# Antibody replacements against a DUF3127 domain-containing protein

The target is a DUF3127 domain-containing protein from Eubacteriales.

Target sequence: MKIYTELTQKVTVITKNATPYDVDGNKGITYRLVVMKDNDVEKIKVVDEKAYNMFQPGQEYLLTGEFDIRNARCGEWKVNGFKK

Starting antibody Fv, numbered sequentially along each chain: VH: QVQLVQSGAEVKKPGASVKVSCKASGYTSTYPLLSWVRQAPGQGIEWMGWINLDSGSANYAQKVQGRVTMTTDRSTSTAYMDLRSLRSDDTAVYYCARLFGYYDNSSGGHSAEDVWGQGTTVTVSS VL: DVVMTQSPLSLPVTLGQPASISCRSSQSLDPRYADEFFNWFQQRPGQSPRRLIYKGSDRDSGVPDRFSGSGSGTDFTLKISRVEAEDVGFYYCMQLVKLPFTFGGGTKVEIK

Computed backbone of the complex, before any changes:
């Protein structure tokens, strides 16, 4: 079950990066935004390349995201877009 | 290539205000965050905040919060830093700078280098 | 604020000899954030600063390979393998993990 959320305050996307990975032959790309909110800089994962490509570095956004509840506990919160 | 050209030196008395300008010229940058930093004589560098040149939204370091206003004039590609209620410890060289770019690892390179203004000396003497 | 402590404050070096500049942060700078978190700057006499090293260890374009950055956690080092006359000036570290972004106090490199 996915829980959809949105932030109530804008954050600055300082930059973003796409980092390849290879875990036991399972290759992919991790998409992250580097954001600033309340004086803290942190990385947040993005759900996929489509959502990642929506963000322009240096701009402010009201982020939307999701996390998944399965079998154990809440999954990691990931950005899926922004509110216009 | 982007160049940042700042206004000339200022001499002020305690309690006055100073407004430093920073004009971008040359190839236009698409990255909107412009920082202001200062460097007191014989001391390190202090980050004062940044402004988004597109939106005019600013974020200030807590130490200067309430005394500083950063603005932009998009029609002239000029940013301004207004520091009020000057004190002797505000004596410094003030820089505007683009300190961030975005990392592009698709080709193994970095897509943007830092760009600094030439500095504006502000002297506050009583 | 994250305090960045540089040592030494003054570093006289013989031409052609190595130089090493240390920077210590008051908080651990997590290696997972290394890509955007730590830079080294050079300021030649009478000039504005310029970035030498970004992401802790990557040289900027046009920076000679005698410059190298390393470190993790709280301890970071800038090395110059063979000091040249053009390397005279001040060197600053900078953390980019927490606002306000903070610089080290600087290290003056000079030829003795």
């Amino acid at each position: 079950m996915k829980i959809y959320t949105e932030l109530t305050q804008k954050v600055t996307v300082i930059t973003k990066n796409a980092t390849p990975y290879d875990v036991d032959g399972n290759k992919g790309i991790t998409y992250r935004l580097v954001v600033m909110k309340d004086n803290d800089v942190e990385k947040i994962k993005v759900v996929d390349e489509k959502a990642y490509n929506m963000f322009q570095p240096g701009q402010e956004y009201l982020l939307t995201g999701e996390f998944d509840i399965r079998n154990a506990r809440c999954g990691e919160w990931k950005v899926n877009g922004f509110k216009k | 290539q982007v160049q940042l050209v700042q206004s000339g030196a200022e001499v002020k008395k305690p309690g006055a205000s100073v407004k430093v300008s920073c004009k971008a010229s040359g190839y236009t940058s698409t990255y909107p965050l412009l920082s202001w930093v200062r460097q007191a004589p014989g001391q390190g560098i202090e980050w004062m905040g940044w402004i988004n040149l597109d939106s005019g939204s600013a974020n200030y370091a807590q130490k200067v919060q309430g005394r500083v206003t950063m603005t932009t004039d998009r029609s002239t590609s000029t940013a301004y830093m207004d520091l009020r209620s000057l004190r002797s410890d505000d004596t410094a060289v003030y820089y505007c700078a683009r300190l961030f770019g975005y990392y592009d690892n698709s080709s193994g390179g970095h897509s943007a280098e830092d760009v600094w203004g030439q500095g504006t000396t502000v002297t506050v003497s009583s | 604020d994250v305090v960045m402590t540089q040592s030494p404050l003054s570093l006289p070096v013989t031409l052609g000899q190595p130089a090493s500049i240390s920077c210590r942060s008051s908080q651990s700078l997590d290696p997972r954030y290394a890509d955007e978190f730590f830079n080294w700057f050079q300021q030649r006499p009478g000039q504005s600063p310029r970035r030498l090293i970004y992401k802790g260890s990557d040289r900027d374009s046009g920076v000679p390979d005698r410059f190298s950055g390393s470190g993790s956690g709280t301890d970071f080092t800038l090395k110059i393998s063979r000091v040249e006359a053009e390397d005279v000036g001040f060197y600053y570290c900078m953390q980019l993990v927490k606002l306000p972004f903070t610089f080290g106090g600087g290290t003056k490199v000079e030829i003795k």

All structures and binding effects here are computed predictions, with no experimental measurement behind them.

## VH P32I and VH D54A

What happens when CDR-H1 trades proline for isoleucine and CDR-H2 trades aspartate for alanine?

Prediction: The mutant ranks far lower than the starting design, which remains the incumbent. VH P32 originally rests against target G58, and VH D54 hydrogen-bonds to target Q59. The mutant cannot be placed reliably, so neither replacement can be singled out.

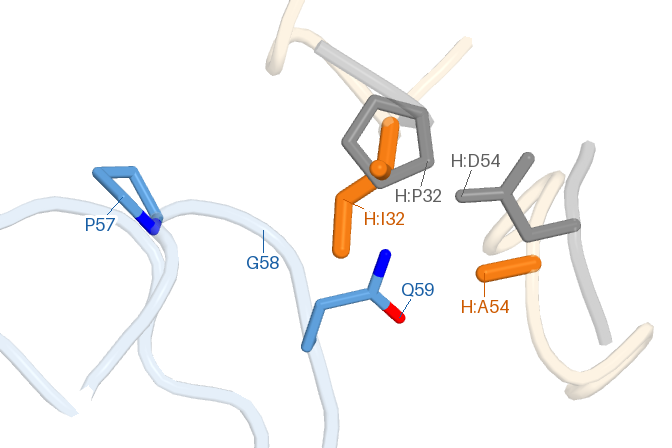
VH P32I and D54A are overlaid on the earlier pose near target P57, G58 and Q59, with old side chains gray, new ones orange and target residues blue. Only one of the repeated predictions is pictured each time, with dashes for its possible hydrogen bonds; the discussion ignores those that don't recur across predictions.

## VH S106I and VL Y33Q

How does isoleucine in CDR-H3 fare alongside glutamine in CDR-L1?

Prediction: The modelled interaction gets stronger, and both replacements enter the incumbent. VH S106 has no lasting contact, whereas isoleucine reaches target A18 and I29. VL Y33 lies against target K43, which glutamine only grazes. The new hydrophobic contact plausibly drives the gain, though it is not tested alone.

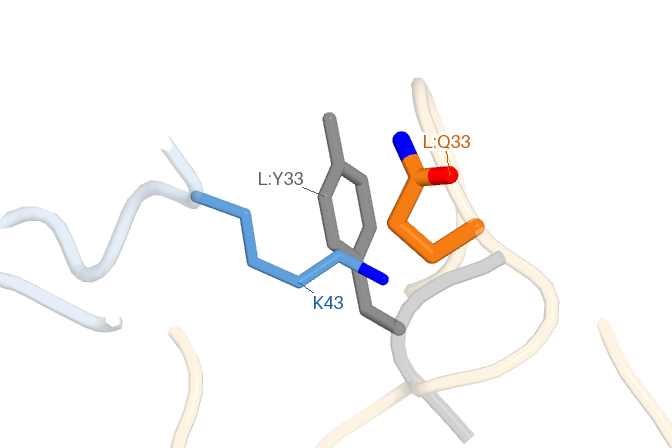
VL Y33Q is shown beside target K43.

## VH S57T and VL V97G

What follows from adding a methyl group in CDR-H2 and removing a side chain in CDR-L3?

Prediction: The pair is expected to hurt. Threonine loses VH S57's faint contact with target E60. Glycine keeps VL V97's backbone hydrogen bond to target V41, but neighboring VL K98 loses its salt bridge to target D40, perhaps because the loop becomes more flexible.

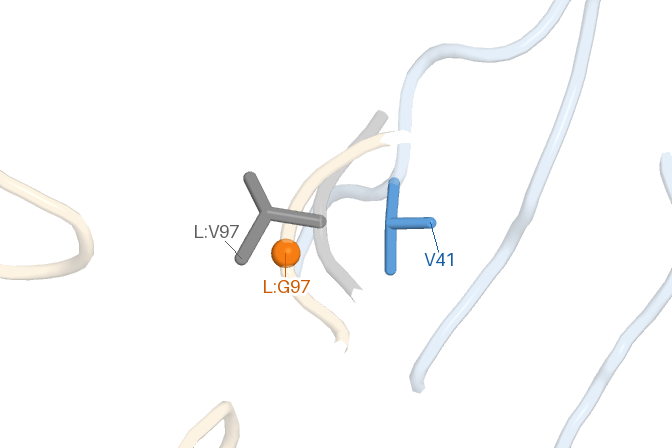
VL V97G is shown beside target V41.

## VH Y102F and VL F37L

What if CDR-H3 gives up a hydroxyl and CDR-L1 a ring?

Prediction: This mutant ranks lower. VH F102 touches target K16 and P57 just as tyrosine does. VL F37 covers target V34 and V41, but leucine reaches only V34, and VL V97 and F101 also lose their hold on V41. Poorer coverage of this hydrophobic strand residue is a likely cause.

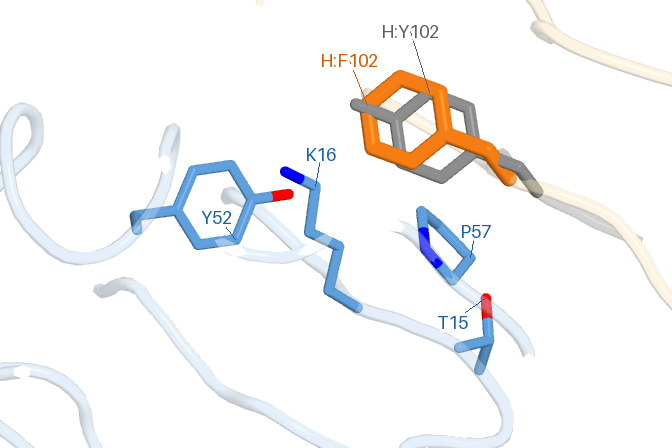
VH Y102F is shown with target T15, K16, Y52 and P57.

## VH N105L

What does leucine do in place of this CDR-H3 asparagine?

Prediction: It is expected to hurt badly. VH N105 only brushes target A18, T19 and P20, yet the leucine mutant has no dependable pose. Such light contacts do not explain so large an effect.

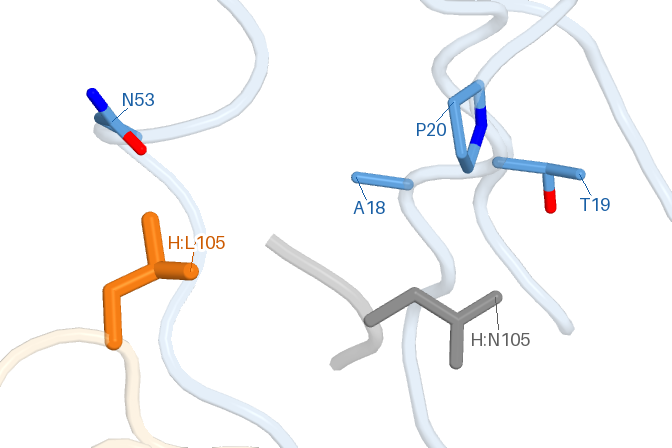
VH N105L is overlaid on the earlier pose near target A18, T19, P20 and N53.

## VH S55Y and VL A34N

How are larger side chains received in CDR-H2 and CDR-L1?

Prediction: The modelled interaction gets much weaker. VH S55 skims target E60, while tyrosine settles against target P57. VL position 34 stays clear of the target either way. The pose shifts, and VH Y31 loses target I14 and P57, suggesting that the new ring displaces an established one.

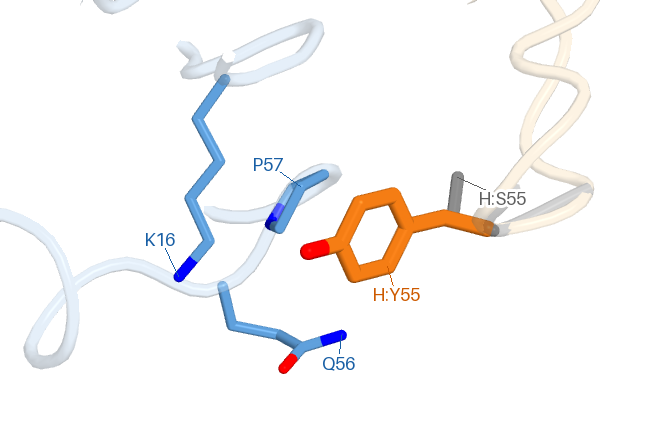
VH S55Y is shown with target K16, Q56 and P57, the old binder overlaid on the new pose.

## VH L33F and VH D54E

What comes of a ring in CDR-H1 and a longer acid in CDR-H2?

Prediction: The pair is predicted to be harmless, and the incumbent stays. VH L33 touches target G58, and phenylalanine adds target I14. Glutamate gives up VH D54's hydrogen bond to target Q59, while VH Y31 loses its bond to the target I14 backbone. Gains and losses may cancel.

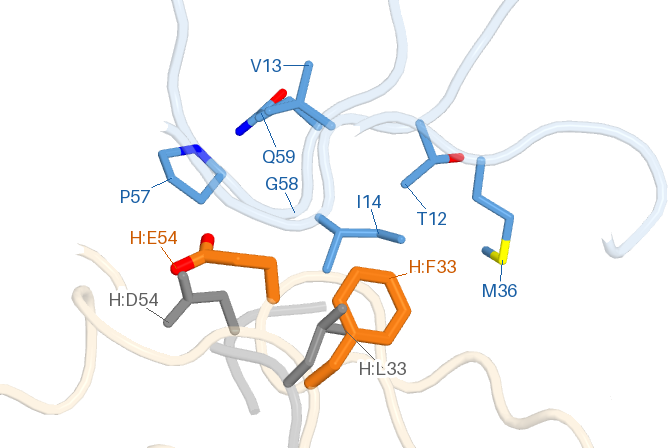
VH L33F and D54E are shown near target I14, G58 and Q59, the old binder overlaid on the new pose.

## VL L99K

What happens when this CDR-L3 leucine becomes lysine?

Prediction: The mutant ranks higher and becomes the incumbent. Both residues lie against target M36 and N39 and form a backbone hydrogen bond with N39. Lysine's hydrocarbon stem can stand in for leucine, and its charge may suit nearby target D40, but the unchanged contacts leave the gain unexplained.

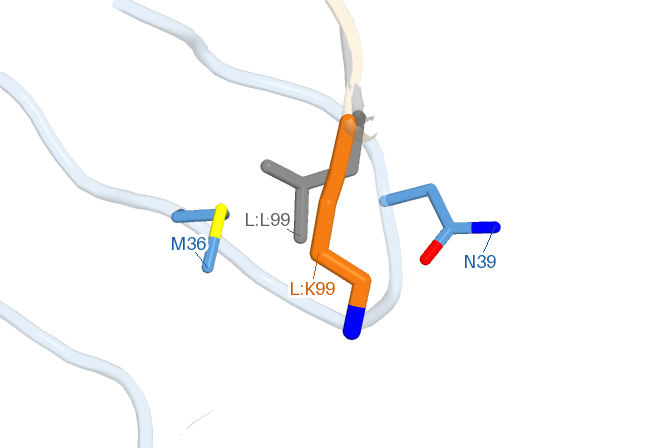
VL L99K is shown with target M36 and N39.

## VH Y31M and VL D35P

How do methionine in CDR-H1 and proline in CDR-L1 fare together?

Prediction: They are predicted to be harmful. VH Y31 hydrogen-bonds to the target I14 backbone and nestles against target I14, P57 and G58. Methionine keeps none of this, and VH N52 loses its bond to target Q59. Proline also drops VL D35's slight contact with target K43, so the cost may be shared.

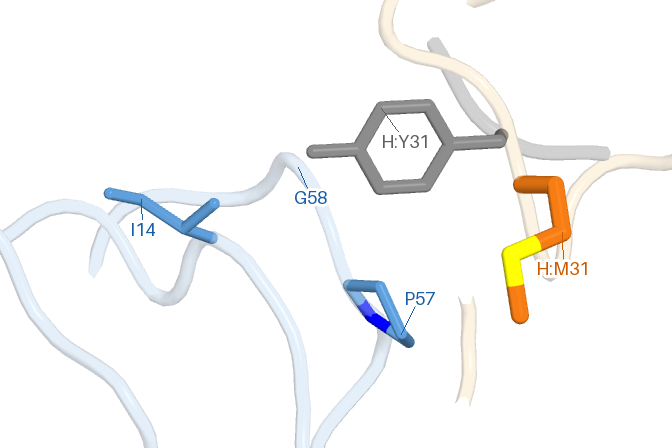
VH Y31M is shown with target I14, P57 and G58.

## VH W50L

What is the effect of exchanging this CDR-H2 tryptophan for leucine?

Prediction: The mutant ranks far lower. Tryptophan spans target T12, I14 and M36, whereas leucine reaches only M36. VH N52's bond to target Q59 and VL K99's contact with M36 also disappear. This largely hydrophobic strand surface seems to need a broad ring.

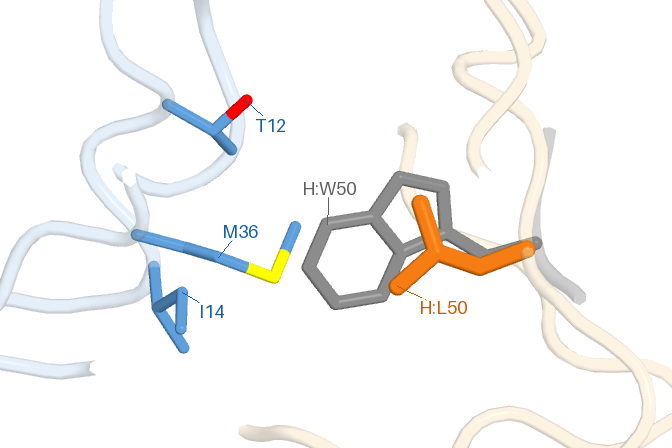
VH W50L is shown with target T12, I14 and M36.

## VH N52D and VL D35K

What if CDR-H2 gains a negative charge while a CDR-L1 charge turns positive?

Prediction: The modelled interaction becomes much weaker. VH N52 hydrogen-bonds to target Q59 and the G58 backbone. Aspartate keeps only the Q59 bond, probably because it cannot donate to a backbone carbonyl. Lysine loses VL D35's glancing contact with target K43 and could repel it. VH Y31 also lets go of target I14.

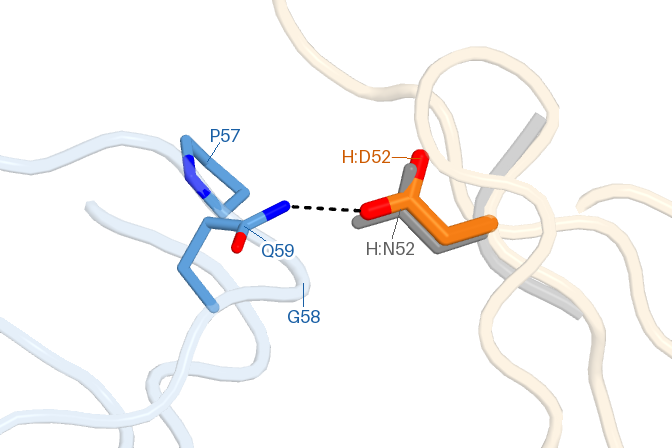
VH N52D is shown with target P57, G58 and Q59, the old binder overlaid on the new pose.

## VH F100L

How does leucine compare with this CDR-H3 phenylalanine?

Prediction: It ranks about level, leaving the incumbent in place. Phenylalanine presses against target I14, which leucine only skims. Hydrogen bonds from VH G101 to target T15 and VH N105 to target T19 also vanish, so these contacts appear dispensable.

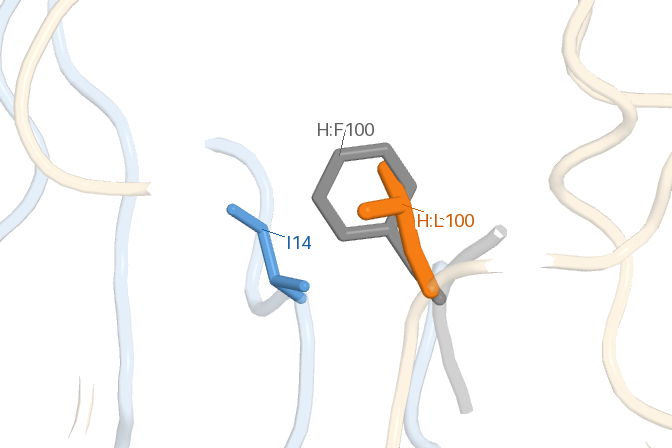
VH F100L is shown beside target I14.

## VH N105D

What does an acid do at this CDR-H3 position?

Prediction: The replacement is predicted to be harmless, but is not kept. In the incumbent, VH N105 hydrogen-bonds to target T19, while aspartate merely brushes target A18. Given the earlier leucine result, polarity or shape may matter more here than that bond.

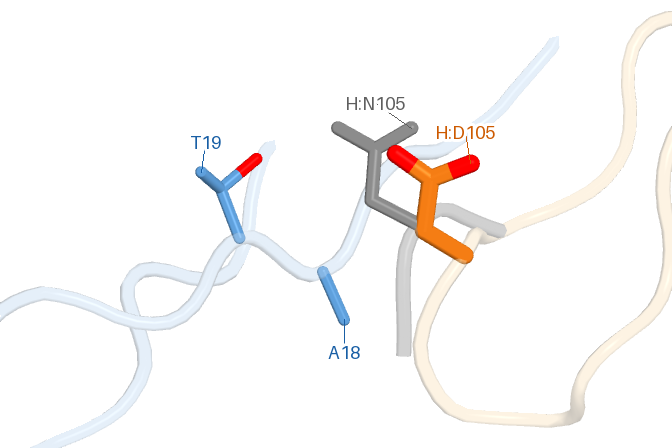
VH N105D is shown with target A18 and T19.

## VH Y102E and VH I106T

What follows when both CDR-H3 side chains become more polar?

Prediction: The pair is expected to hurt greatly. VH Y102 leans on target K16 and P57, whereas glutamate only grazes target T15, K16 and N17. Threonine keeps VH I106's contacts with target A18 and I29 but loses P20. VH Y31 also leaves target I14. Reduced nonpolar contact may contribute.

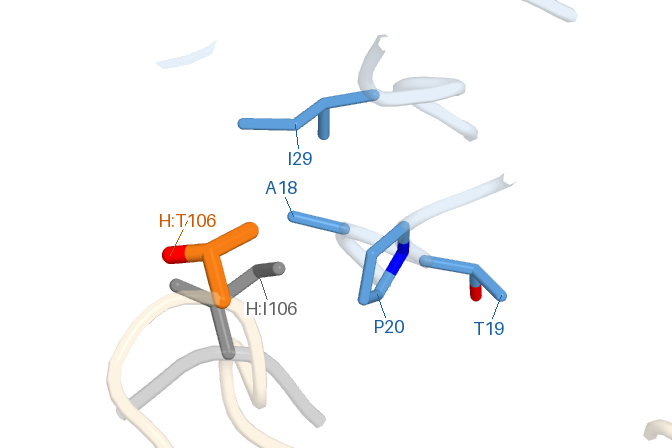
VH I106T is shown with target A18, T19, P20 and I29.

## VH Y31I and VL R32Y

How does isoleucine in CDR-H1 combine with tyrosine in CDR-L1?

Prediction: The modelled interaction gets weaker. Isoleucine retains none of VH Y31's contacts with target I14, P57 and G58, echoing methionine. VL R32's backbone hydrogen bond to target K43 disappears with tyrosine. Either loss could matter.

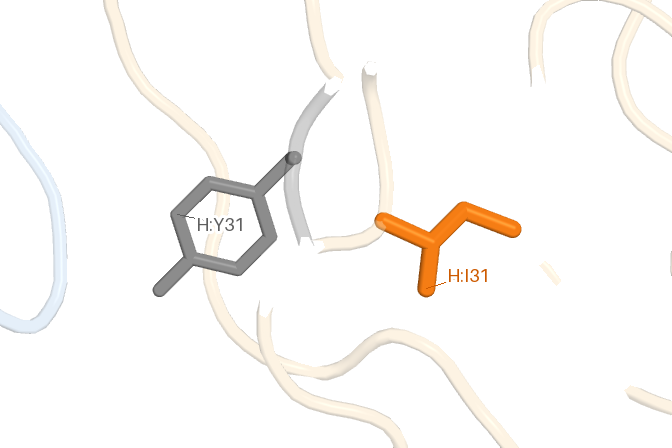
VH Y31I is shown with the old binder overlaid on the new pose and no target residue close enough to draw.

## VH Y31F

What changes if this CDR-H1 tyrosine loses only its hydroxyl?

Prediction: The mutant ranks lower. Phenylalanine loses the bond to the target I14 backbone, leaves target P57 and G58, and just brushes target T15. VH N52 loses target Q59, as it does with methionine and isoleucine here. The hydroxyl probably anchors the ring and steadies its surroundings.

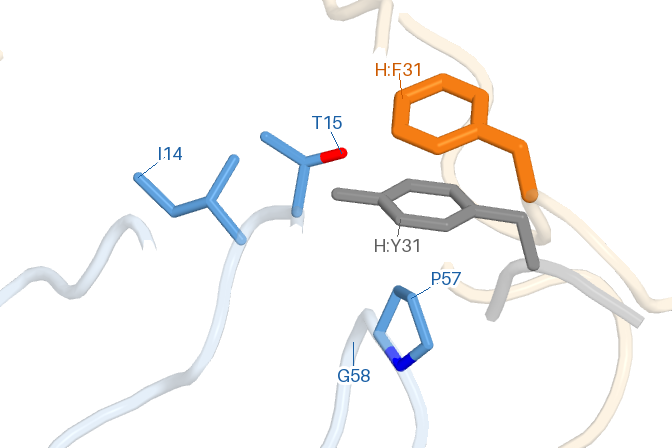
VH Y31F is shown with target I14, T15, P57 and G58.

## VH G101A and VL L96V

What comes of a methyl group added in CDR-H3 and a shorter side chain in CDR-L3?

Prediction: The pair is predicted to be helpful, and both join the incumbent. Alanine loses VH G101's backbone bond to target T15, while valine, like VL L96, only grazes target V41. Elsewhere, VH Y103 takes over target K16 from VH Y102, and VH T30 gains a backbone bond to target Q56. The benefit may come indirectly, through loop rearrangement.

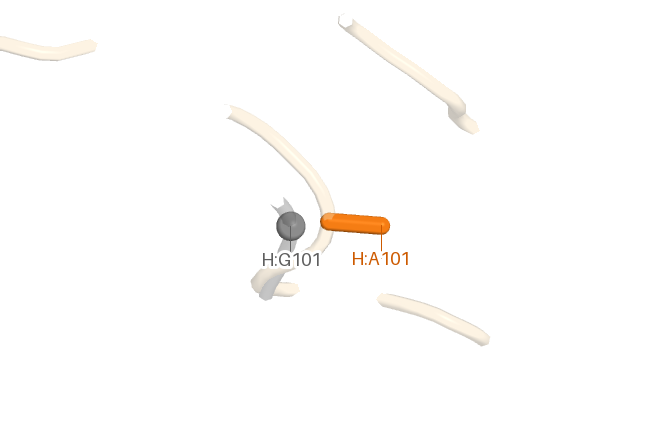
VH G101A is shown with no target residue close enough to draw.

## The overall best design

The resulting incumbent carries VH G101A and S106I with VL Y33Q, L96V and L99K. It ranks far higher than the start, and its interface is modelled with confidence.

Final sequence: VH: QVQLVQSGAEVKKPGASVKVSCKASGYTSTYPLLSWVRQAPGQGIEWMGWINLDSGSANYAQKVQGRVTMTTDRSTSTAYMDLRSLRSDDTAVYYCARLFAYYDNISGGHSAEDVWGQGTTVTVSS VL: DVVMTQSPLSLPVTLGQPASISCRSSQSLDPRQADEFFNWFQQRPGQSPRRLIYKGSDRDSGVPDRFSGSGSGTDFTLKISRVEAEDVGFYYCMQVVKKPFTFGGGTKVEIK

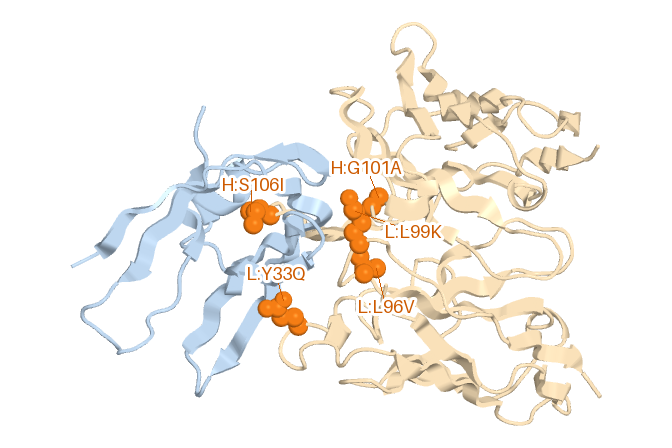
The final complex shows the target in pale blue, the binder in pale orange and the changed side chains as orange spheres.

## What this target wants

Around target T12, I14, M36 and P57–Q59, the predictions favor a broad aromatic at VH 50, tyrosine with its hydroxyl at VH 31 and, less certainly, asparagine at VH 52.

In CDR-H3, they favor a small polar residue at VH 105 and, from paired replacements, alanine at VH 101 and a hydrophobic side chain at VH 106. In the final model, VH I106 sits against target helix residues E49, Y52 and N53, while VH Y103 and D104 engage target T15–A18.

Along target N39–K43, they favor lysine at VL 99. The final model also keeps VL F37's ring over target V41, backbone bonds from VL 97 and 99, and salt bridges from VL K98 to target D40 and VL E36 to target K43.

The clearest things to avoid are shrinking VH W50, replacing VH Y31 and putting leucine at VH 105. Paired mutants also caution against VH P32I, S55Y and Y102E, and VL V97G. VH F100L and N105D are predicted to make little difference.